# Mutating a minibinder against pyridoxamine 5'-phosphate oxidase

Target, from a Deltaproteobacteria bacterium: MTKDEILSFVNANPVCFLATADGDTPHVRAMGMYRADDRGILIQLSTVKGMYREITANPKVELCFSGGGKVVRVSGAAEFIEDRALKEEVVKARPFLKGLVDAQGLDVIKVFRVANPVASVWTVDTNLQPAQFVKL

Starting binder, 84 residues: SGKHIALLFAPISKHLTDDNREKVVRYFELASDGLFTVDDYKDFKKIVFNSYGKDRTKQYFKDNGVDIDDYKAVSDFLIMVLNV

In silico complex, binder last:
């Protein structure tokens, strides 16, 4: 898959698993990716989650997207974008955030992009082949 | 995490009884664990329709880009909400 095909795939399959590190301990959980665009692959989270402290201490992350018989893994470093306009854009796109933001303020919203993203694609047809990596 | 969901599901969660809120929180958790079944979805939908009203519930989900009648879309929404 090309870079553009991978980005189209993650936008079509935005539920992913996000891997983080807590010291030497790996943690993983399901996430809904916000979007992938010219700013990168964007993940929104709240500061109240334990993963926020984990990512702040160690920005190395990996995302796993799946759909249509394909699995795409993207590794890189979380880079927080401290831009009020981006946070307001996210809240408009995700109205369910209103209650949290009303209670705790807009600063509870954090958005990171995946910096230096490297992707691999798995399919049944390529299961026995070495992984091929694509810089995004 | 019940408090997190209460804020993020606020218009509907305010109309839930304590028992129904406990069930709804479990459905968010089941979705995130990959254990949210079609039967769970039907019960989730029944609870929220009865508590908040069918038309208001449909509009709430539509405003968030979700068709309440699409099981996969609802499951994905529960995952997204729980994990932000």
């Amino acid at each position: 898959m090309t870079k553009d095909e991978i980005l189209s795939f993650v936008n079509a399959n935005p539920v992913c698993f996000l891997a983080t590190a807590d010291g030497d301990t790996p943690h993983v959980r399901a996430m809904g990716m916000y979007r992938a665009d010219d700013r990168g692959i964007l993940i929104q989270l709240s500061t109240v989650k334990g993963m926020y402290r984990e990512i702040t201490a160690n920005p190395k992350v990996e995302l796993c997207f799946s759909g249509g018989g394909k699995v795409v893994r993207v590794s890189g470093a979380a880079e927080f974008i401290e831009d009020r306009a981006l946070k307001e854009e996210v809240v408009k796109a995700r109205p369910f955030l209103k209650g949290l933001v009303d209670a705790q303020g807009l600063d509870v919203i954090k958005v990171f992009r995946v910096a230096n993203p490297v992707a691999s694609v798995w399919t049944v047809d390529t299961n026995l082949q070495p992984a091929q990596f694509v810089k995004l | 995490s019940g408090k997190h969901i209460a804020l993020l599901f606020a218009p509907i969660s305010k109309h839930l009884t304590d028992d129904n809120r406990e069930k709804v929180v479990r459905y968010f958790e089941l979705a995130s664990d990959g254990l949210f079944t079609v039967d769970d979805y039907k019960d989730f939908k029944k609870i929220v329709f009865n508590s908040y009203g069918k038309d208001r519930t449909k509009q709430y989900f539509k405003d968030n880009g979700v068709d309440i009648d699409d099981y996969k879309a609802v499951s994905d929404f529960l995952i997204m909400v729980l994990n932000v």

The site combined helical target residues, including F96, L97 and L100, with strands bearing V15, A30 and S46 and loops bearing K49 and R94. The binder met it mainly through its first and fifth helices and its last residue, V84.

All structures and binding effects here were computed, not measured. Each candidate was compared with the working design, the best so far. Mutated positions belong to the binder, and the residues they touch belong to the target.

## M to S at position 80, L to Y at position 82

M80 rested against G32, R94 and F96, while L82 hydrogen-bonded to K49 through its backbone. The calculation had no real preference, and the starting design stayed. Serine only grazed G32 and F96, and tyrosine kept the backbone bond, suggesting that neither original side chain was essential.

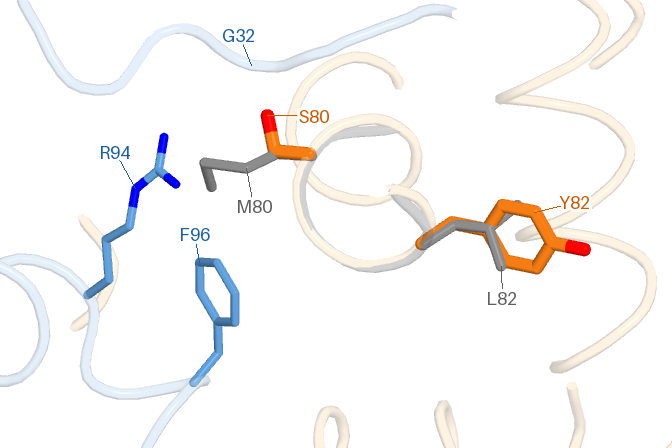
M to S at 80 and L to Y at 82, with target G32, R94 and F96 (old side chains gray, new orange, target blue). Throughout, dashed lines are the polar contacts of just the one model drawn; the text follows the consensus of the predictions, so the two can differ.

## L to Q at position 7, V to L at position 84

L7 touched L100 and A103; V84 touched Q44 and F96 and made backbone hydrogen bonds to S46. The pair was strongly disfavored by the calculation. Leucine kept valine's contacts, but glutamine traded L100 for a hydrogen bond to Q104, perhaps poor compensation for nonpolar packing.

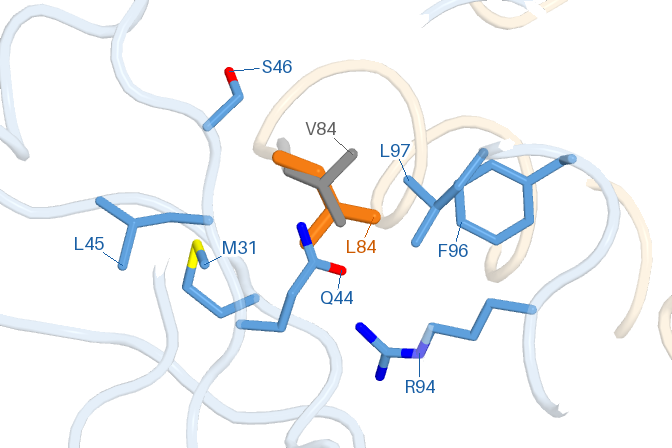
V to L at 84, with target Q44, S46 and F96.

## M to K at position 80, V to A at position 81

Both original residues lay against F96, with M80 also reaching G32 and R94. These mutations were expected to hurt badly. Lysine lost G32, and binder V84 lost one bond to S46. A positive charge beside R94 and a smaller side chain against F96 were both plausible costs.

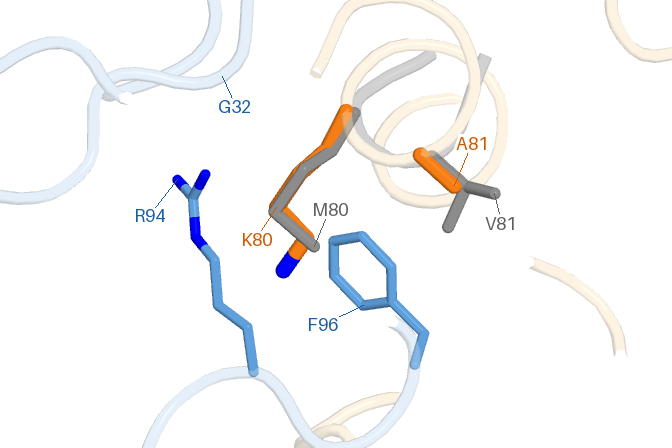
M to K at 80 and V to A at 81, with target G32, R94 and F96.

## L to E at position 8, N to E at position 64

L8 contacted F96, L97 and L100; N64 touched P95 and F96, hydrogen-bonding to the latter's backbone. The candidate was predicted to destabilize the complex greatly. E64 preserved its contacts, but E8 retained only F96, probably because a carboxylate suits leucine neighbors poorly.

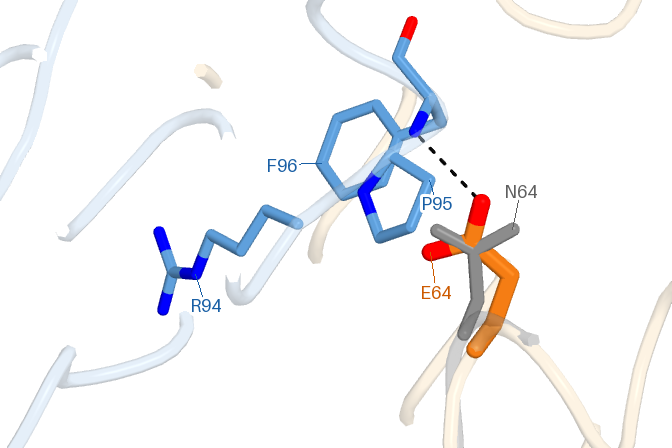
N to E at 64, with target R94, P95 and F96.

## N to W at position 83, V to Q at position 84

N83 hydrogen-bonded to the A30 backbone, and V84 lay by Q44, S46 and F96. The calculation heavily disfavored this candidate. Glutamine gained a hydrogen bond to Q44, but tryptophan left A30 for R29 and K49, possibly for lack of room.

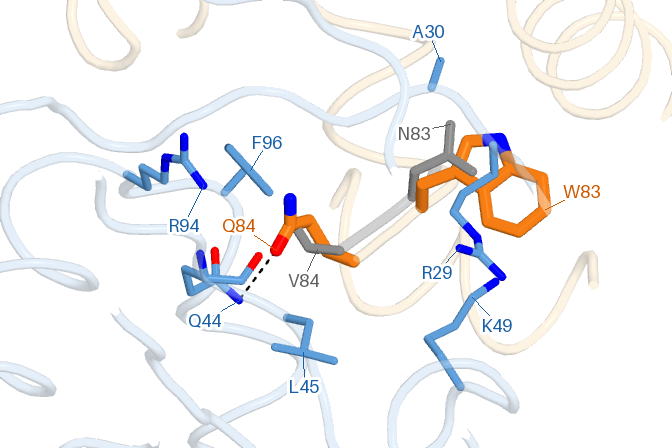
N to W at 83 and V to Q at 84, with target R29, A30, Q44 and K49.

## N to L at position 64, F to L at position 77

N64 and F77 both touched F96, the asparagine also bonding to its backbone. A large destabilization was predicted. Both leucines still reached F96, but the hydrogen bond and the aromatic pairing were gone, and either could have mattered.

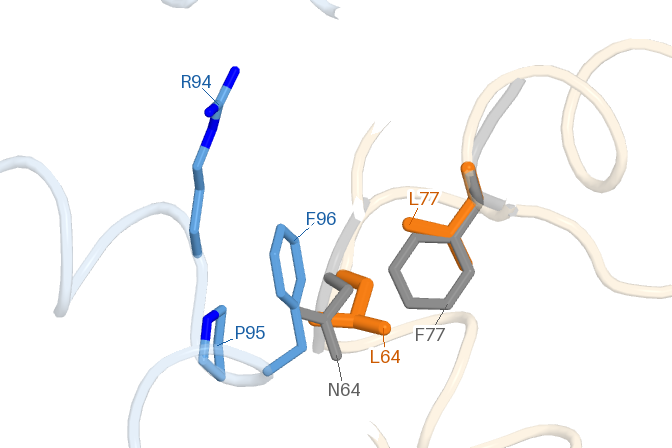
N to L at 64 and F to L at 77, with target P95 and F96.

## G to M at position 34, F to D at position 49

Neither the binder's loop residue G34 nor its helical F49 had a steady target contact. The pair was expected to help and became the working design. Methionine reached F17, while aspartate stayed clear of the target. The added nonpolar contact was the likelier cause, though untested alone.

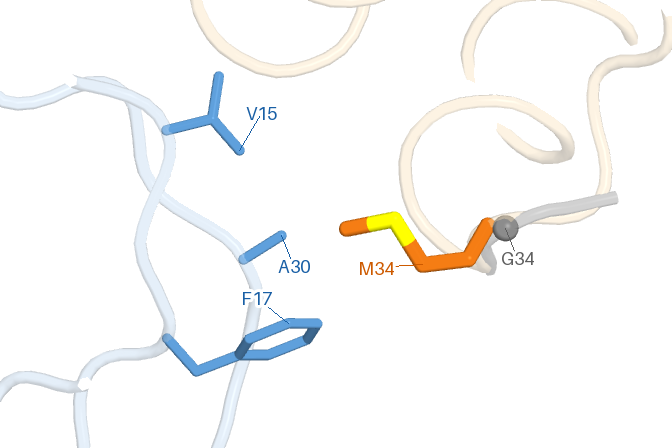
G to M at 34, with target V15, F17 and A30.

## L to D at position 35, K to D at position 72, M to E at position 80

Of the three, only M80 touched the target steadily, at G32, R94 and F96. The calculation strongly disfavored the candidate. Glutamate formed a salt bridge with R94 but lost G32. Burying its charge may have been costly, or the aspartates, still without target contacts, may have unsettled the binder.

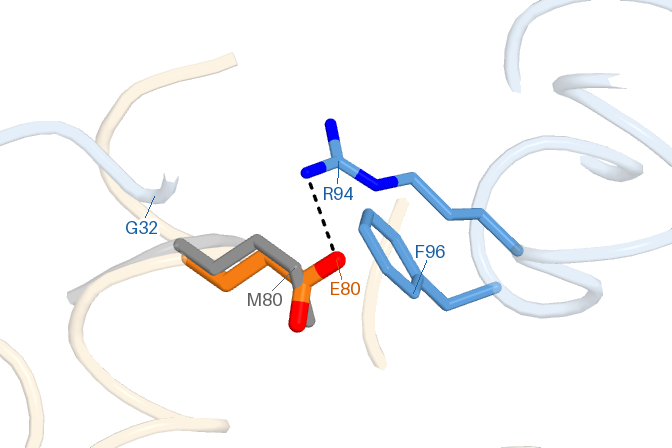
M to E at 80, with target G32, R94 and F96.

## H to Y at position 4, M to D at position 80

In the working design, H4 touched K49 and M80 lay among G32, R94 and F96. The mutations were expected to hurt severely. No reliable binding arrangement emerged, so contacts could not explain the result, although a charge at 80 had again accompanied a loss.

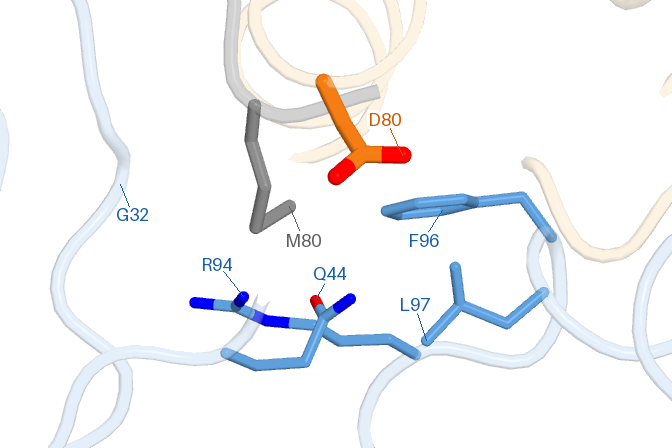
M to D at 80, with target G32, R94 and F96.

## L to I at position 8, F to K at position 77, V to I at position 84

All three original side chains converged on F96. This candidate was predicted to destabilize the complex sharply. The binder could not be placed with confidence; on chemical grounds, lysine replacing an aromatic ring was the most suspect change.

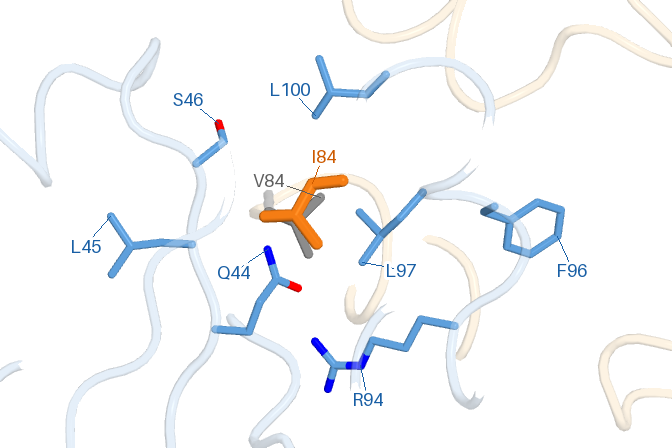
V to I at 84, with target Q44, S46 and F96.

## L to F at position 8, D to L at position 63, F to Y at position 77

L8 covered F96, L97 and L100, D63 brushed P95, and F77 met F96. The calculation disfavored the combination by a wide margin. Each replacement kept the same partners, leaving the loss unexplained, though extra bulk may have fitted poorly.

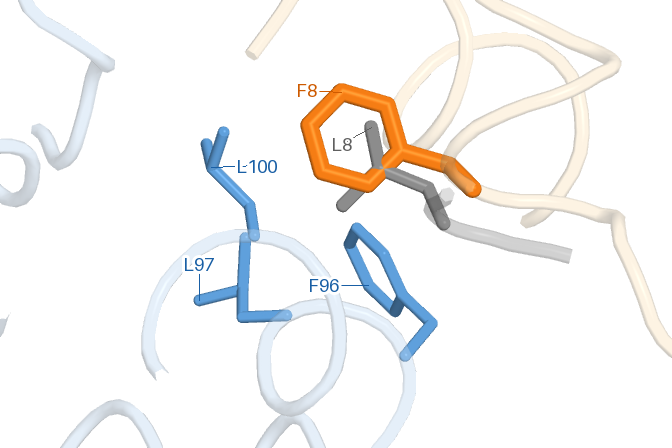
L to F at 8, with target F96, L97 and L100.

## L to I at position 8, D to E at position 76, F to L at position 77

D76 lay against V15, while L8 and F77 shared F96. Together the mutations were expected to hurt greatly. E76 and L77 kept their partners, but isoleucine lost L97 and L100, and binder L7 also lost L100. Side-chain shape apparently mattered alongside hydrophobicity.

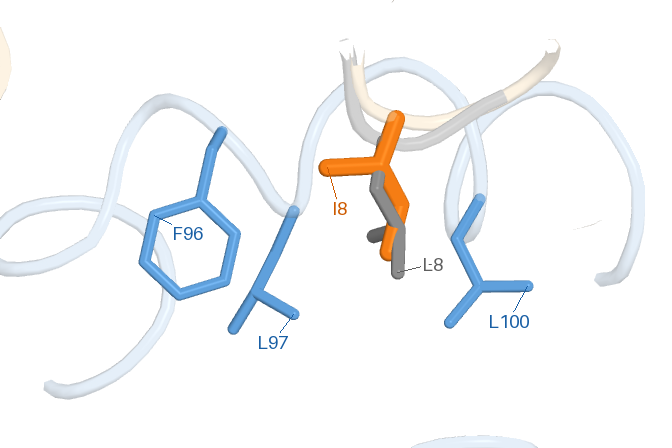
L to I at 8, with target F96, L97 and L100.

## L to M at position 7, S to A at position 32, F to E at position 77

L7 touched L100 and A103, the binder's S32 skimmed A30, and F77 touched F96. The complex was predicted to be much less stable. Methionine lost A103, and binder V84 lost one S46 bond. Glutamate remained against F96, probably an unfavorable setting for a charge.

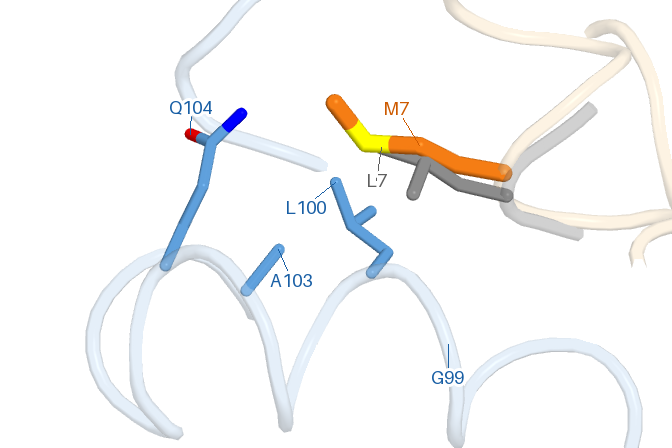
L to M at 7, with target L100 and A103.

## L to E at position 82, V to D at position 84

The backbones of L82 and V84 bonded to K49 and S46, respectively. The calculation disfavored this pair. E82 kept its bond, but aspartate shifted toward M31 and G32, bonding to the G32 backbone and forming a salt bridge with R94. These gains seemingly did not repay losing Q44, S46 and F96.

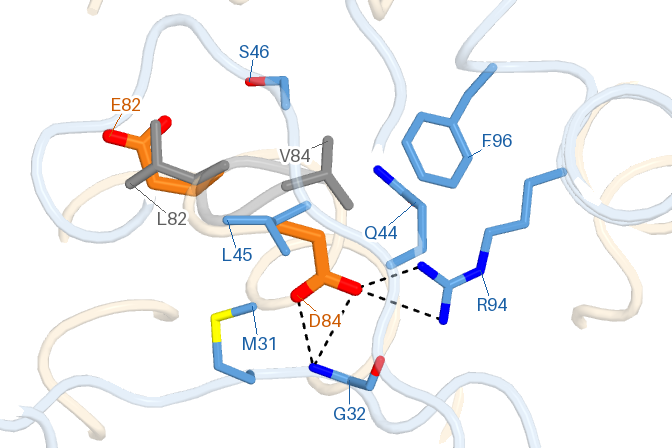
L to E at 82 and V to D at 84, with target G32, S46 and R94.

## S to Y at position 13, D to N at position 76, M to T at position 80

S13 had no steady target contact, D76 touched V15, and M80 touched G32, R94 and F96. Predicted to stabilize the complex, this candidate became the working design. Tyrosine made no lasting contact, asparagine kept V15, and threonine kept G32 and F96. Removing a charge beside V15 or fitting a compact residue at 80 may have helped; neither was isolated.

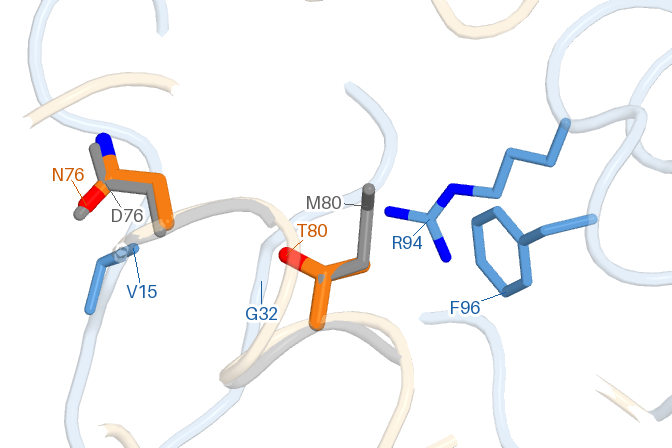
D to N at 76 and M to T at 80, with target V15, G32 and F96.

## M to Y at position 34, N to I at position 83

M34 rested on F17, and N83 on A30. These mutations were expected to hurt substantially. Both contacts survived and isoleucine added M31, while binder L7 lost A103. The contacts offered no clear explanation.

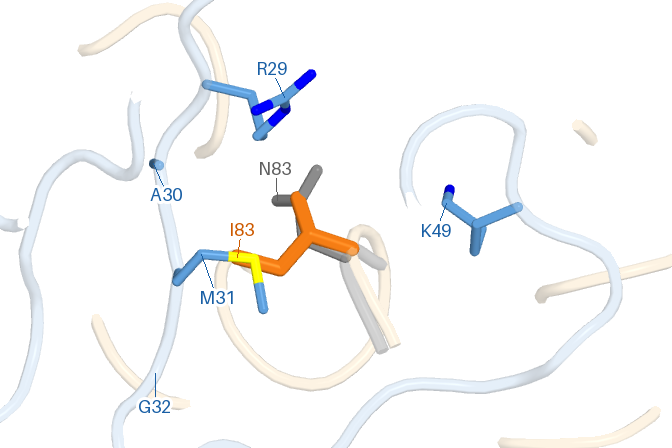
N to I at 83, with target A30 and M31.

## H to I at position 4, L to W at position 8

H4 met K49, and L8 met F96, L97 and L100. The pair was heavily disfavored by the calculation. Isoleucine lost contact with the target. Tryptophan kept all three partners but may have displaced the binder, whose L7 lost A103 and whose T80 lost G32.

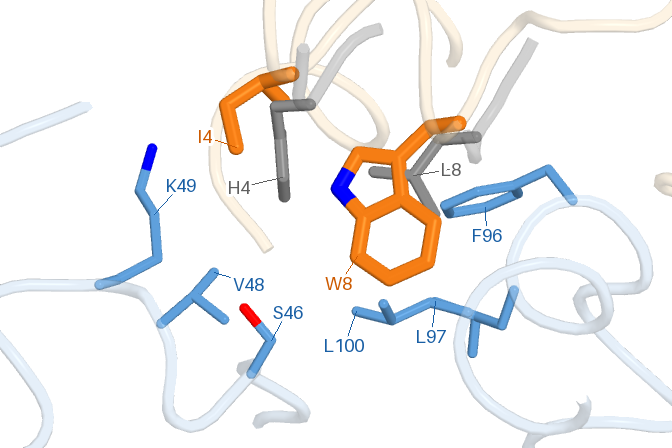
H to I at 4 and L to W at 8, with target K49, F96, L97 and L100.

## L to T at position 7, V to Y at position 84

L7 lay on L100 and A103, and V84 by Q44, S46 and F96. Severe destabilization was predicted. Threonine lost both partners, and tyrosine exchanged Q44 and F96 for L97 and L100, perhaps crowding binder L8, which lost L97.

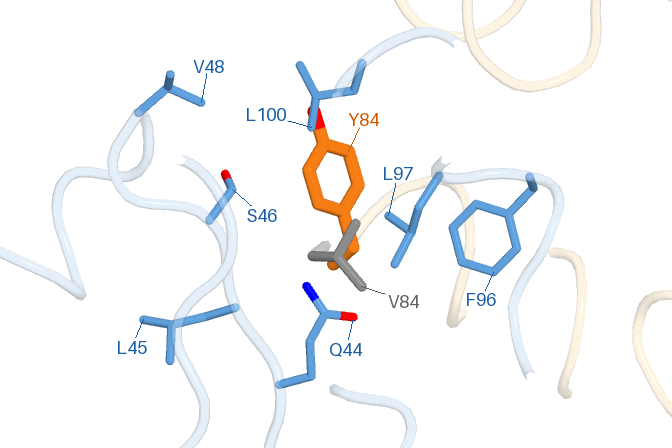
V to Y at 84, with target S46, F96, L97 and L100.

## What the target wants

The best design carried Y13, M34, D49, N76 and T80. It was strongly favored over the start, with a confidently predicted interface.

Final binder: SGKHIALLFAPIYKHLTDDNREKVVRYFELASDMLFTVDDYKDFKKIVDNSYGKDRTKQYFKDNGVDIDDYKAVSNFLITVLNV

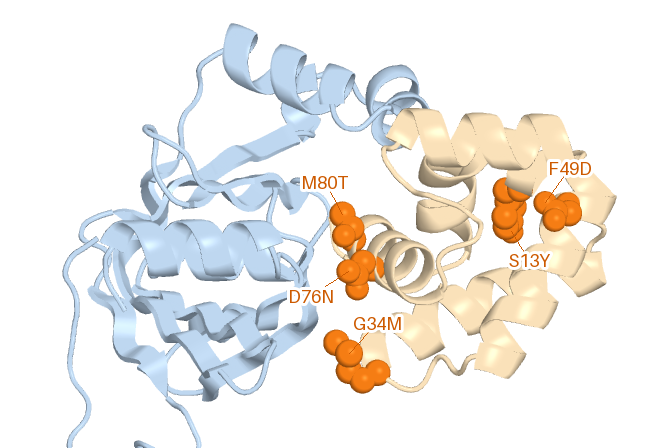
The final complex, with target pale blue, binder pale orange and mutated side chains as orange spheres.

Because mutations came in groups, preferences at single positions remained inferences. The predictions favored surrounding target F96 with binder L8, F77, V81 and V84, plus N64 bonding to its backbone, while binder L7 and L8 covered the neighboring nonpolar helix face. They favored a compact terminal valine with its backbone bonded to target S46, and a backbone bond from position 82 to target K49.

Along the target's strands, the preferred binder offered a flexible nonpolar M34 to F17, neutral N76 to V15, small uncharged T80 to G32, and I79 and N83 to A30. The predictions argued against charges at binder positions 8, 77, 80 and 84, even with a salt bridge to target R94, and against bulky aromatics at 8, 83 and 84.